# Fitting a nanobody to the helices of a Shewanella Hpt domain

The surface this nanobody covered was a helical face of an Hpt domain-containing protein from Shewanella. Aliphatic side chains and threonines formed a largely nonpolar patch, accompanied by glutamates, a glutamine and an arginine. All structures and binding effects described here were predicted by computation, and none was measured.

Target sequence: MIDETILNELTSMLGEESIQRMLIVYTTEVEERLQVLTQVLQAAESANAVDFAEVEIQAHTLKSSSASFGAIEFSSQAEILEHAAKAHDFSTVIEQLRVVNDVGTKTLSFYSQRLAPQG

Starting nanobody: QVQLVESGGGLVQAGGSLRLSCAVSGRTSGILVMGWFRQAPGKEREFVATILVRLNVTLYADSVKGRFTISRDTAKNMVFLQMNSLKIEDTALYYCAVPERLGGRFVDDVDAYDYWGQGTQVTVSS

This is the structural model for those sequences.
């Protein structure tokens, strides 16, 4: 779920060209962080080990940057992941890594439709 | 280790067209963006075009908008630059490039890109 009110207010304040550049930065950062989290999930499944500190850092940043652009569900799921990582809650982290990847992918798809064709 | 090989350059008359290709090999999983840059003699490399690989979002330098089109073949890990309505000022060595990690830098920032090809020469004559 995207809160388009937040996105519309940002666009009104900054202008369409500025918001498109910011969305490009946001989407590329999300992709990089999701790749890190996918590697963590793969390691957890193969070696039964989780880098909780890495998960916490990635989730924290995804939470705050996503809230800033109105990606409220992605931000909420990142917050759950962050808290589970702080608590060293292995089973919840594994479940939330899958949830965050799914919601993150849908979030990226939404913003890609917003981005101008000529970039 | 990512390897990039450009091809398709050559001599072309002003107003003409060329299609550049970039073959990407090695560790290609996780590549986020692919970009084209160019460097005229005695000048710094400058941004031409980029494509966000998974999202299929493109961005162009103002000087090439409407004339150049970046695209890719996902099955073959190739990126292309279709250059139409070429001008004398488009004469340059053209490079494809990919970053190891953008790290928050914008996709037009030459310093964000870590892997570069050898370049392919484009020469536009009057």
């Amino acid at each position: 779920m995207i809160d388009e009110t937040i996105l519309n207010e940002l666009t009104s304040m900054l202008g369409e060209e500025s918001i498109q550049r910011m969305l490009i930065v946001y989407t590329t950062e999300v992709e990089e962080r999701l790749q890190v989290l996918t590697q963590v999930l793969q390691a957890a499944e193969s070696a039964n080990a989780v880098d909780f500190a890495e998960v916490e850092i990635q989730a924290h940043t995804l939470k705050s940057s996503s809230a800033s652009f109105g990606a409220i569900e992605f931000s909420s799921q990142a917050e759950i992941l962050e808290h589970a990582a702080k608590a060293h809650d292995f089973s919840t982290v594994i479940e939330q890594l899958r949830v965050v990847n799914d919601v993150g992918t849908k979030t990226l798809s939404f913003y890609s439709q917003r981005l101008a064709p000529q970039g | 280790q990512v390897q990039l090989v450009e091809s398709g350059g050559g001599l072309v008359q002003a107003g003409g067209s060329l299609r550049l290709s970039c073959a990407v090999s090695g560790r290609t999983s996780g590549i986020l963006v692919m970009g084209w840059f160019r460097q005229a003699p005695g000048k710094e490399r400058e941004f031409v075009a980029t494509i966000l690989v998974r999202l299929n979002v493109t961005l162009y330098a103002d000087s090439v908008k409407g004339r150049f089109t970046i695209s890719r073949d996902t099955a073959k890990n190739m990126v292309f630059l279709q250059m139409n309505s070429l001008k004398i000022e488009d004469t340059a060595l053209y490079y494809c490039a990919v970053p190891e990690r953008l790290g928050g830098r914008f996709v037009d920032d030459v310093d964000a890109y870590d892997y570069w090809g050898q370049g392919t020469q484009v020469t536009v004559s009057s």

Residues are numbered sequentially along each chain, without an antibody numbering scheme. All three of the nanobody's binding loops, CDR1, CDR2 and CDR3, reached the target. Each candidate carried an edit to the parent sequence, meaning the best nanobody up to that point.

## 1. Leu55→Gly

Leu55 in CDR2 rested against target Thr27, Glu31, Leu108 and Ser112. With glycine there, predicted affinity fell sharply, and no reliable binding arrangement emerged. Removing the side chain probably left a gap at the interface and loosened the loop.

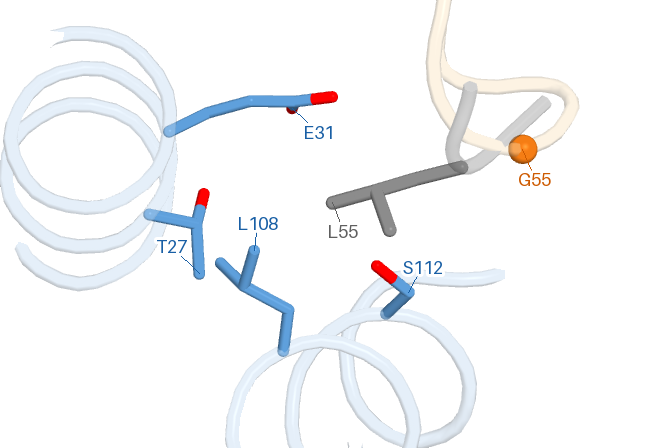
Leu55→Gly beside target Thr27, Glu31, Leu108 and Ser112, with the old residue gray, the new one orange and the target's residues blue. Throughout, dashed lines are the polar contacts of just the one model drawn; a bond that most other predictions lack is treated as absent in the text.

## 2. Val33→Gln

Val33 in CDR1 only grazed target Thr28. The glutamine candidate came out far behind in the prediction and could not be placed with confidence. A longer, polar side chain may have lacked room or hydrogen-bond partners here.

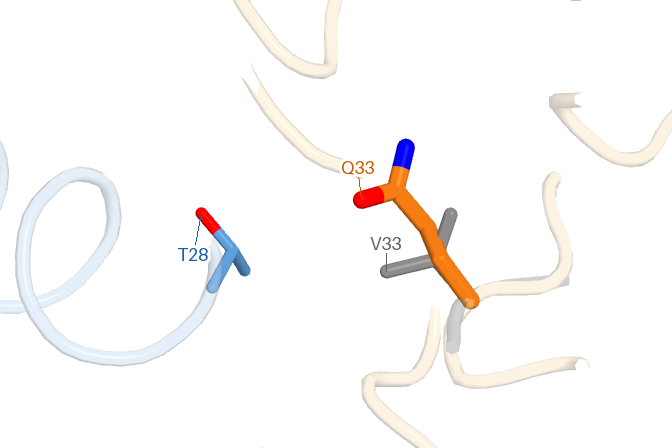
Val33→Gln overlaid on the parent's pose, near target Thr28.

## 3. Leu102→Arg

In CDR3, Leu102 lay against target Thr28 while its backbone hydrogen-bonded to target Glu32. Arginine greatly diminished predicted binding, leaving the complex uncertain. Despite the glutamates nearby, this spot seemed to suit a compact nonpolar group better than a long, positively charged one.

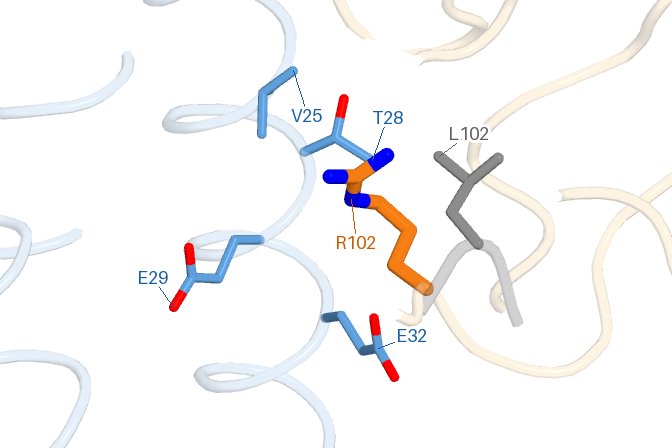
Leu102→Arg with target Val25, Thr28, Glu29 and Glu32.

## 4. Asp108→Tyr

Asp108 in CDR3 formed a salt bridge with target Arg21. The tyrosine version was a much poorer predicted binder, with no dependable placement. Lost charge pairing, added bulk or both could have been responsible.

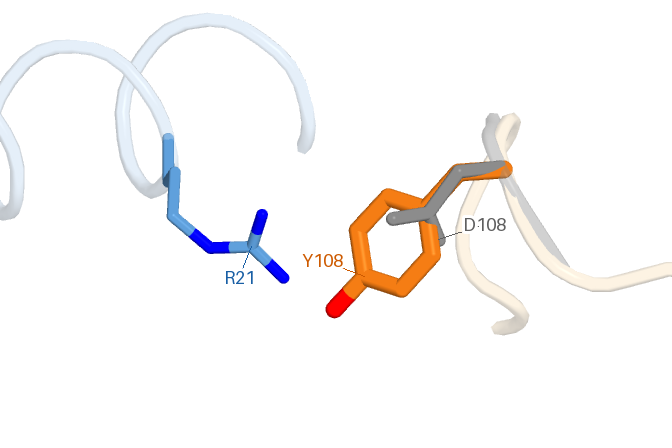
Asp108→Tyr superimposed on the parent's pose, beside target Arg21.

## 5. Glu100→Arg

Glu100 in CDR3 made no consistent contact with the target. Predicted affinity fell when its charge was reversed, and the nanobody's position became uncertain. The contacts did not explain this, although an effect on loop shape was possible.

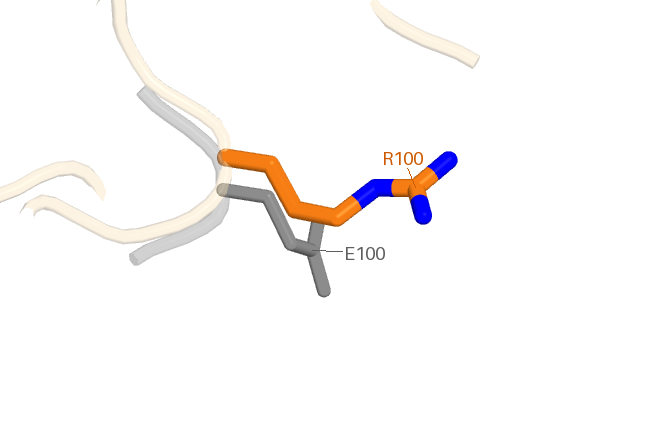
Glu100→Arg, with no target residue near enough to draw.

## 6. Leu32→Ile

Leu32 in CDR1 leaned on target Glu31, Glu32 and Gln35. Isoleucine came out ahead in the prediction, and this candidate replaced the starting design as the parent sequence.

Ile32 touched the same residues, so branching closer to the backbone may simply have fitted their methylene groups better. Elsewhere, binder Asp108 lost its salt bridge to target Arg21, which suggested that the pairing was not indispensable.

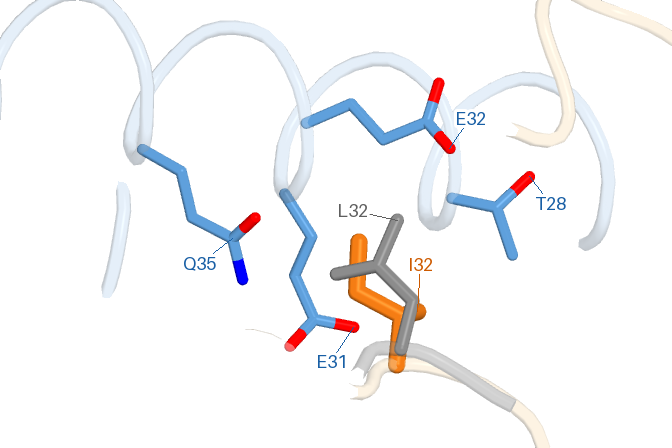
Leu32→Ile among target Thr28, Glu31, Glu32 and Gln35.

## 7. Ile32→Asn

The binder's new Ile32 covered target Glu31, Glu32 and Gln35. Swapping it for asparagine caused a steep fall in predicted affinity, and no trustworthy complex resulted. Even polar target residues have hydrocarbon stems, and an amide probably covered these less well than leucine or isoleucine did.

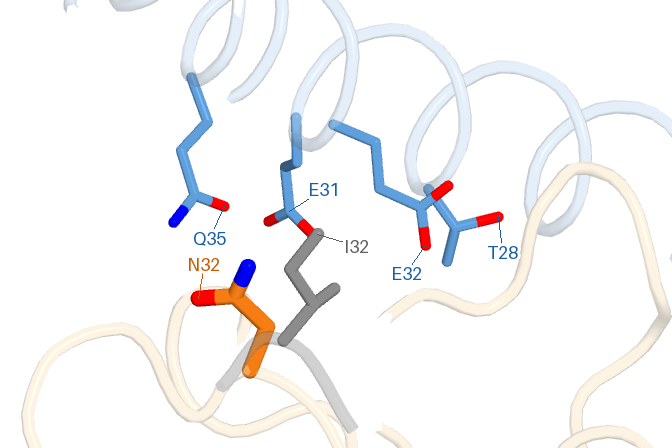
Ile32→Asn with target Thr28, Glu31, Glu32 and Gln35.

## 8. Leu102→His

Binder Leu102 still met target Thr28 with its side chain and target Glu32 with its backbone. Histidine made a poorer predicted binder.

Both contacts survived, but others shifted. Binder Ile32 and Val33 gained contact with target Thr28, as did binder Val57 with target Ile24. Meanwhile, binder Gly30 lost its backbone hydrogen bond to target Gln35, and binder Leu52 and Leu55 left target Thr28 and Thr27, respectively. The polar ring may have nudged the loops into a less favorable fit.

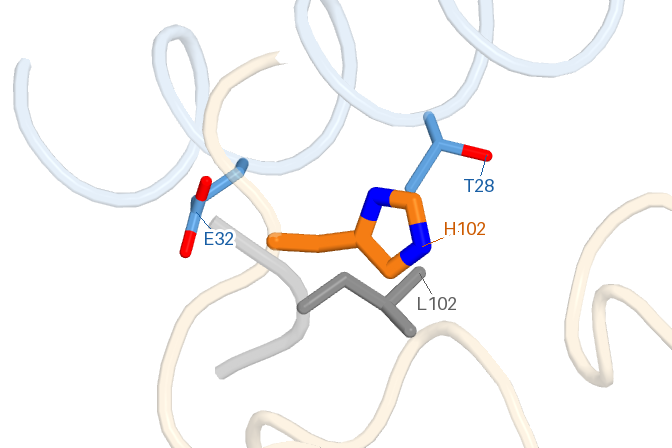
Leu102→His next to target Thr28 and Glu32.

## 9. Val33→Ala

Binder Val33 lay just within reach of target Thr28. Trimming it to alanine left predicted affinity about level, and the parent sequence kept valine.

Ala33 had no lasting target contact. Binder Ile32 traded target Gln35 for Thr28, and the salt bridge to target Arg21 returned, while CDR2 lost contacts with target Thr27 and Ser112. Given the glutamine result, the position appeared to accept small nonpolar residues more readily than a longer polar one.

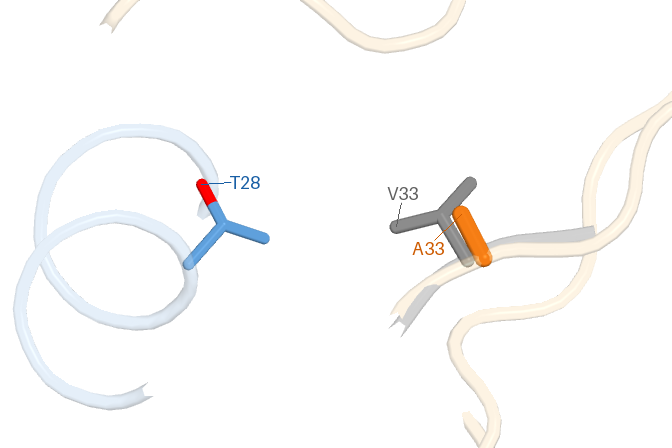
Val33→Ala near target Thr28.

## 10. Leu55→Trp

In the parent sequence, Leu55 touched target Thr27, Leu108 and Ser112. Tryptophan was predicted to boost binding, and the edit was carried forward alongside Ile32.

Trp55 lay across target Leu108, Ser109 and Ser112 and hydrogen-bonded to target Glu31. Binder Asp108 also regained its salt bridge. An indole offers both a broad nonpolar face and an NH donor, which plausibly suited this mixed surface, whereas glycine had offered no side chain at all.

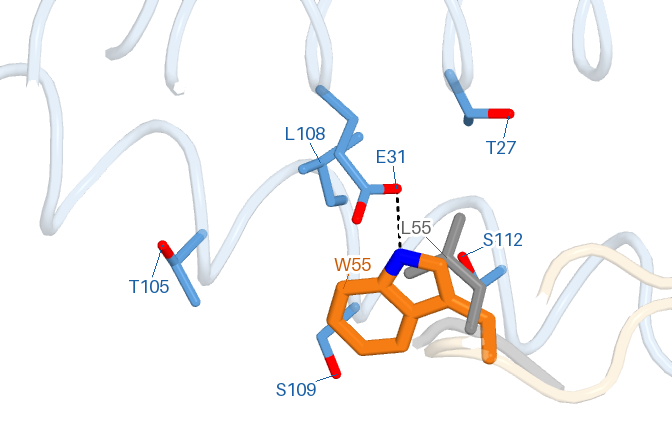
Leu55→Trp amid target Thr27, Glu31, Thr105, Leu108, Ser109 and Ser112.

## 11. Gly103→Ser

The backbone of Gly103 in CDR3 hydrogen-bonded to target Glu32. The serine candidate came out behind in the prediction. That bond persisted, so the contacts offered no explanation, but the loop may have needed a backbone shape that glycine adopts more easily.

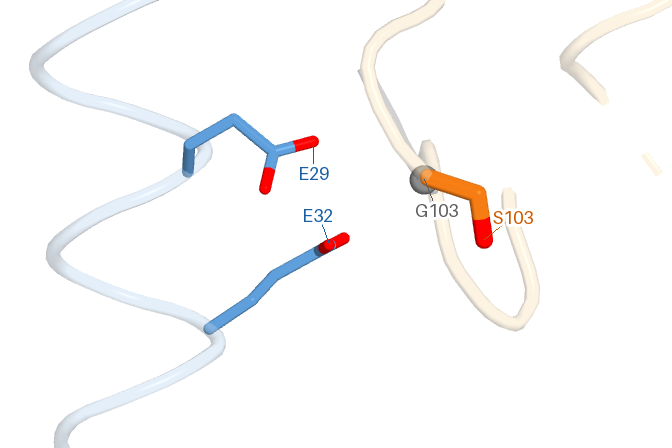
Gly103→Ser beside target Glu29 and Glu32.

## 12. Arg101→Asn

Arg101 in CDR3 only brushed target Glu32. Asparagine diminished predicted binding, although it kept the same faint contact. Giving up length or positive charge near an acidic residue might have accounted for the decline.

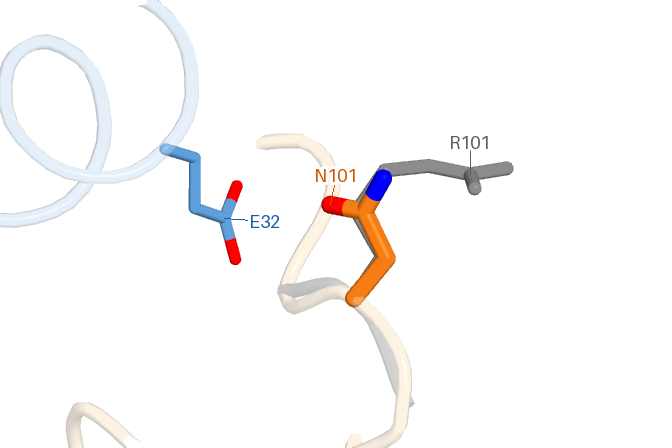
Arg101→Asn near target Glu32.

## 13. Leu102→His

This edit recurred in a parent sequence containing Trp55, where Leu102 retained its contact with target Thr28 and its backbone bond to target Glu32. Predicted affinity dropped steeply, and the model settled on no convincing arrangement. Histidine had now trailed in both backgrounds, supporting a preference for an aliphatic side chain.

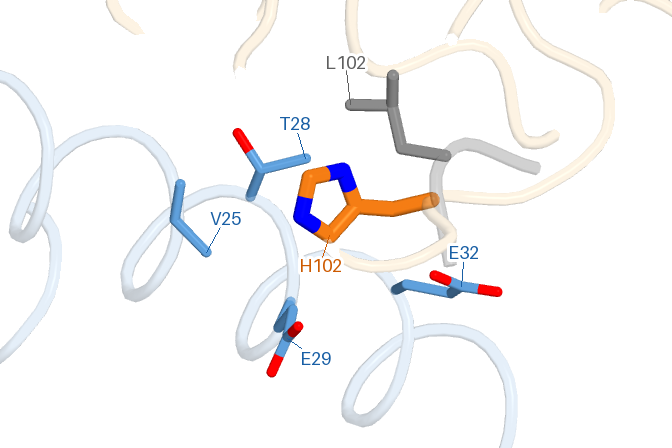
Leu102→His with target Val25, Thr28, Glu29 and Glu32.

## 14. Arg101→Trp

Binder Arg101 still made only glancing contact with target Glu32. With tryptophan in its place, predicted affinity rose, and the edit joined the parent sequence.

Trp101 settled against target Glu32, Arg33 and Val36. Binder Leu52 gained target Thr27, and binder Val57 and Leu59 reached target Ile24. In exchange, binder Phe106 left that isoleucine, and binder Gly104 lost its backbone hydrogen bond to target Glu29. The large ring probably covered surface that neither arginine nor asparagine had used, with no need for a positive charge.

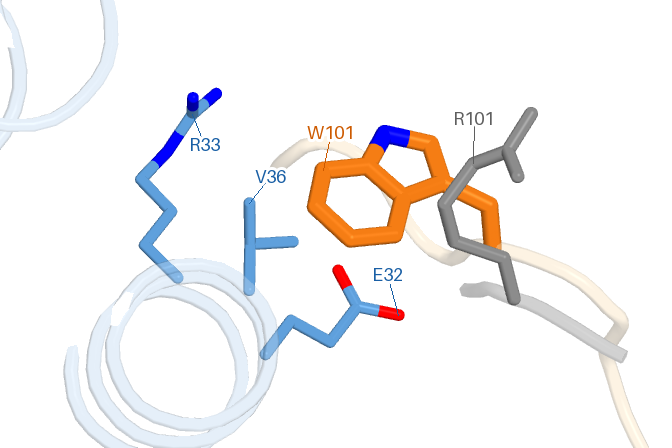
Arg101→Trp alongside target Glu32, Arg33 and Val36.

## 15. Leu52→Asn

Leu52 in CDR2 nestled against target Ile24, Thr27 and Thr28. The asparagine candidate was a far poorer predicted binder. Asn52 hydrogen-bonded to target Glu31 instead, and binder Arg54 lost contact with that glutamate. The new bond apparently could not repay the loss of nonpolar packing.

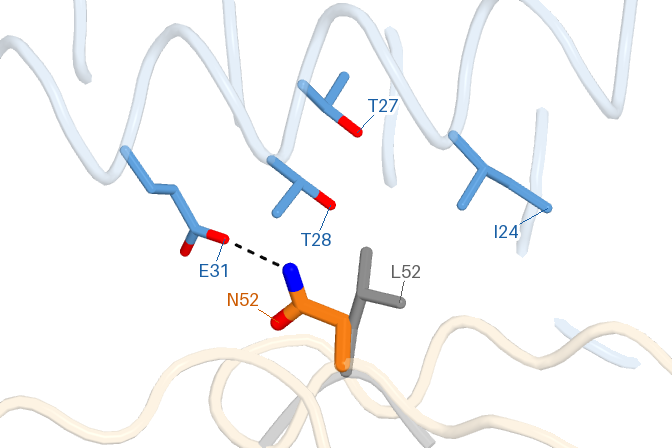
Leu52→Asn with target Ile24, Thr27, Thr28 and Glu31.

## 16. Arg105→Gly

Arg105 in CDR3 skimmed target Val25. Glycine was predicted to diminish binding severely, and the complex became poorly defined. So light a contact did not explain the loss, but arginine may have helped hold the loop in shape.

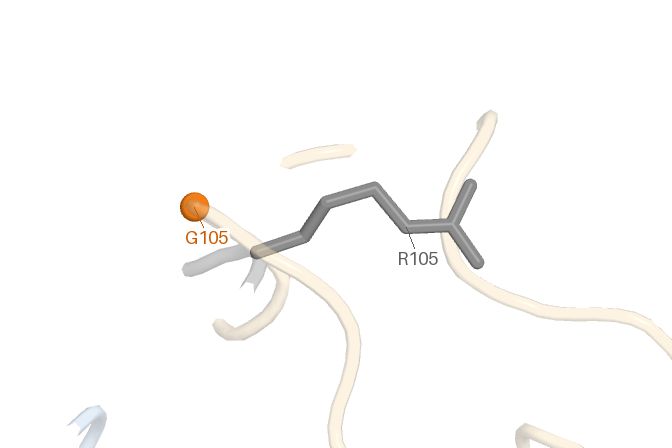
Arg105→Gly laid over the parent's pose, with no target residue close enough to show.

## 17. Asp108→Pro

Binder Asp108 was paired with target Arg21. Proline came out far behind in the prediction, without a credible placement. It removed the charge and constrained the backbone. Since tyrosine had also fared badly, while candidate 6 had advanced without the salt bridge, aspartate may have supported the loop's structure as well.

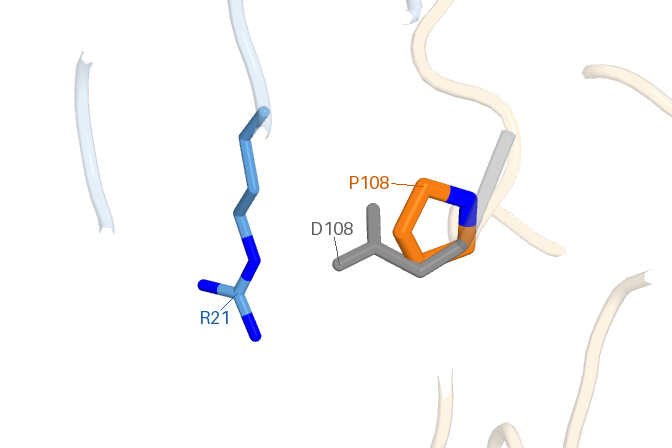
Asp108→Pro overlaid on the parent's pose, near target Arg21.

## 18. Val57→Thr

Val57 in CDR2 contacted target Ile24, Ser112 and Leu115. Predicted binding was essentially unchanged with threonine, and the edit was not kept.

Thr57 retained target Ile24 and Leu115 but not Ser112. Binder Leu52 also left target Thr27, and binder Trp55 lost its hydrogen bond to target Glu31. Threonine's valine-like shape probably preserved enough packing, and the tryptophan's bond may have mattered less than its bulk.

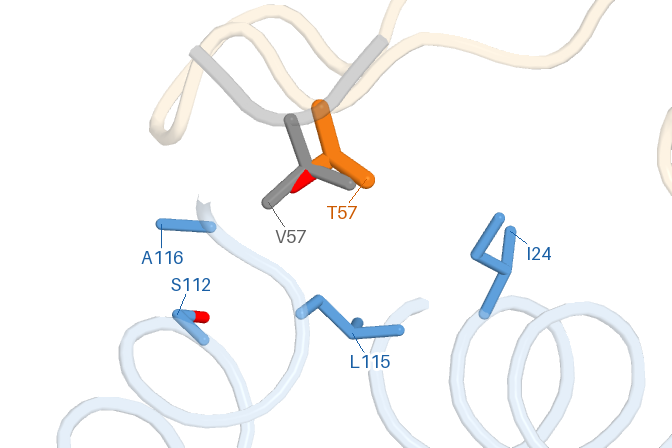
Val57→Thr among target Ile24, Ser112, Leu115 and Ala116.

## The resulting nanobody

The best design combined Leu32→Ile + Leu55→Trp + Arg101→Trp. It was a far better predicted binder than the starting nanobody, and its interface was modelled with confidence.

Final sequence: QVQLVESGGGLVQAGGSLRLSCAVSGRTSGIIVMGWFRQAPGKEREFVATILVRWNVTLYADSVKGRFTISRDTAKNMVFLQMNSLKIEDTALYYCAVPEWLGGRFVDDVDAYDYWGQGTQVTVSS

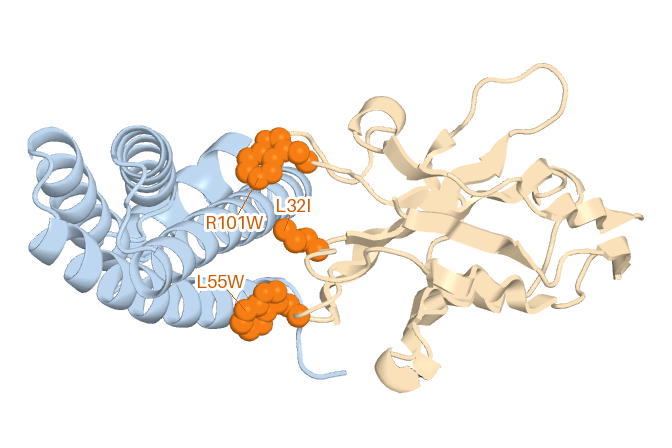
The whole final complex, with the target pale blue, the binder pale orange and the side chains that differ from the start as orange spheres.

## What this target wants from a binder

The predictions favored nonpolar coverage of the helices, including the stems of charged residues. Binder Ile32, Leu52 and Leu102 supplied aliphatic packing around target Thr28. Large aromatic rings suited binder position 55, against target Leu108, Ser109 and Ser112, and position 101, against target Glu32, Arg33 and Val36. Binder position 57 accepted valine or threonine, and position 33 valine or alanine. Binder Leu59, Phe106 and Val107 covered the area around target Ile24 and Val25, though they were never varied.

The favored design also kept backbone hydrogen bonds from binder Gly30 to target Gln35 and from binder Leu102 and Gly103 to target Glu32. Salt bridges joined binder Asp108 to target Arg21 and framework Lys65 to target Glu17, where nearby binder Asp62 posed a possible, untested repulsion.

The predictions argued against polar replacements at binder positions 32, 52 and 102, glutamine at 33, asparagine at 101 and removal of the side chain at 55. They also favored retaining Glu100, Gly103, Arg105 and Asp108 in CDR3, where even residues with little target contact were costly to replace.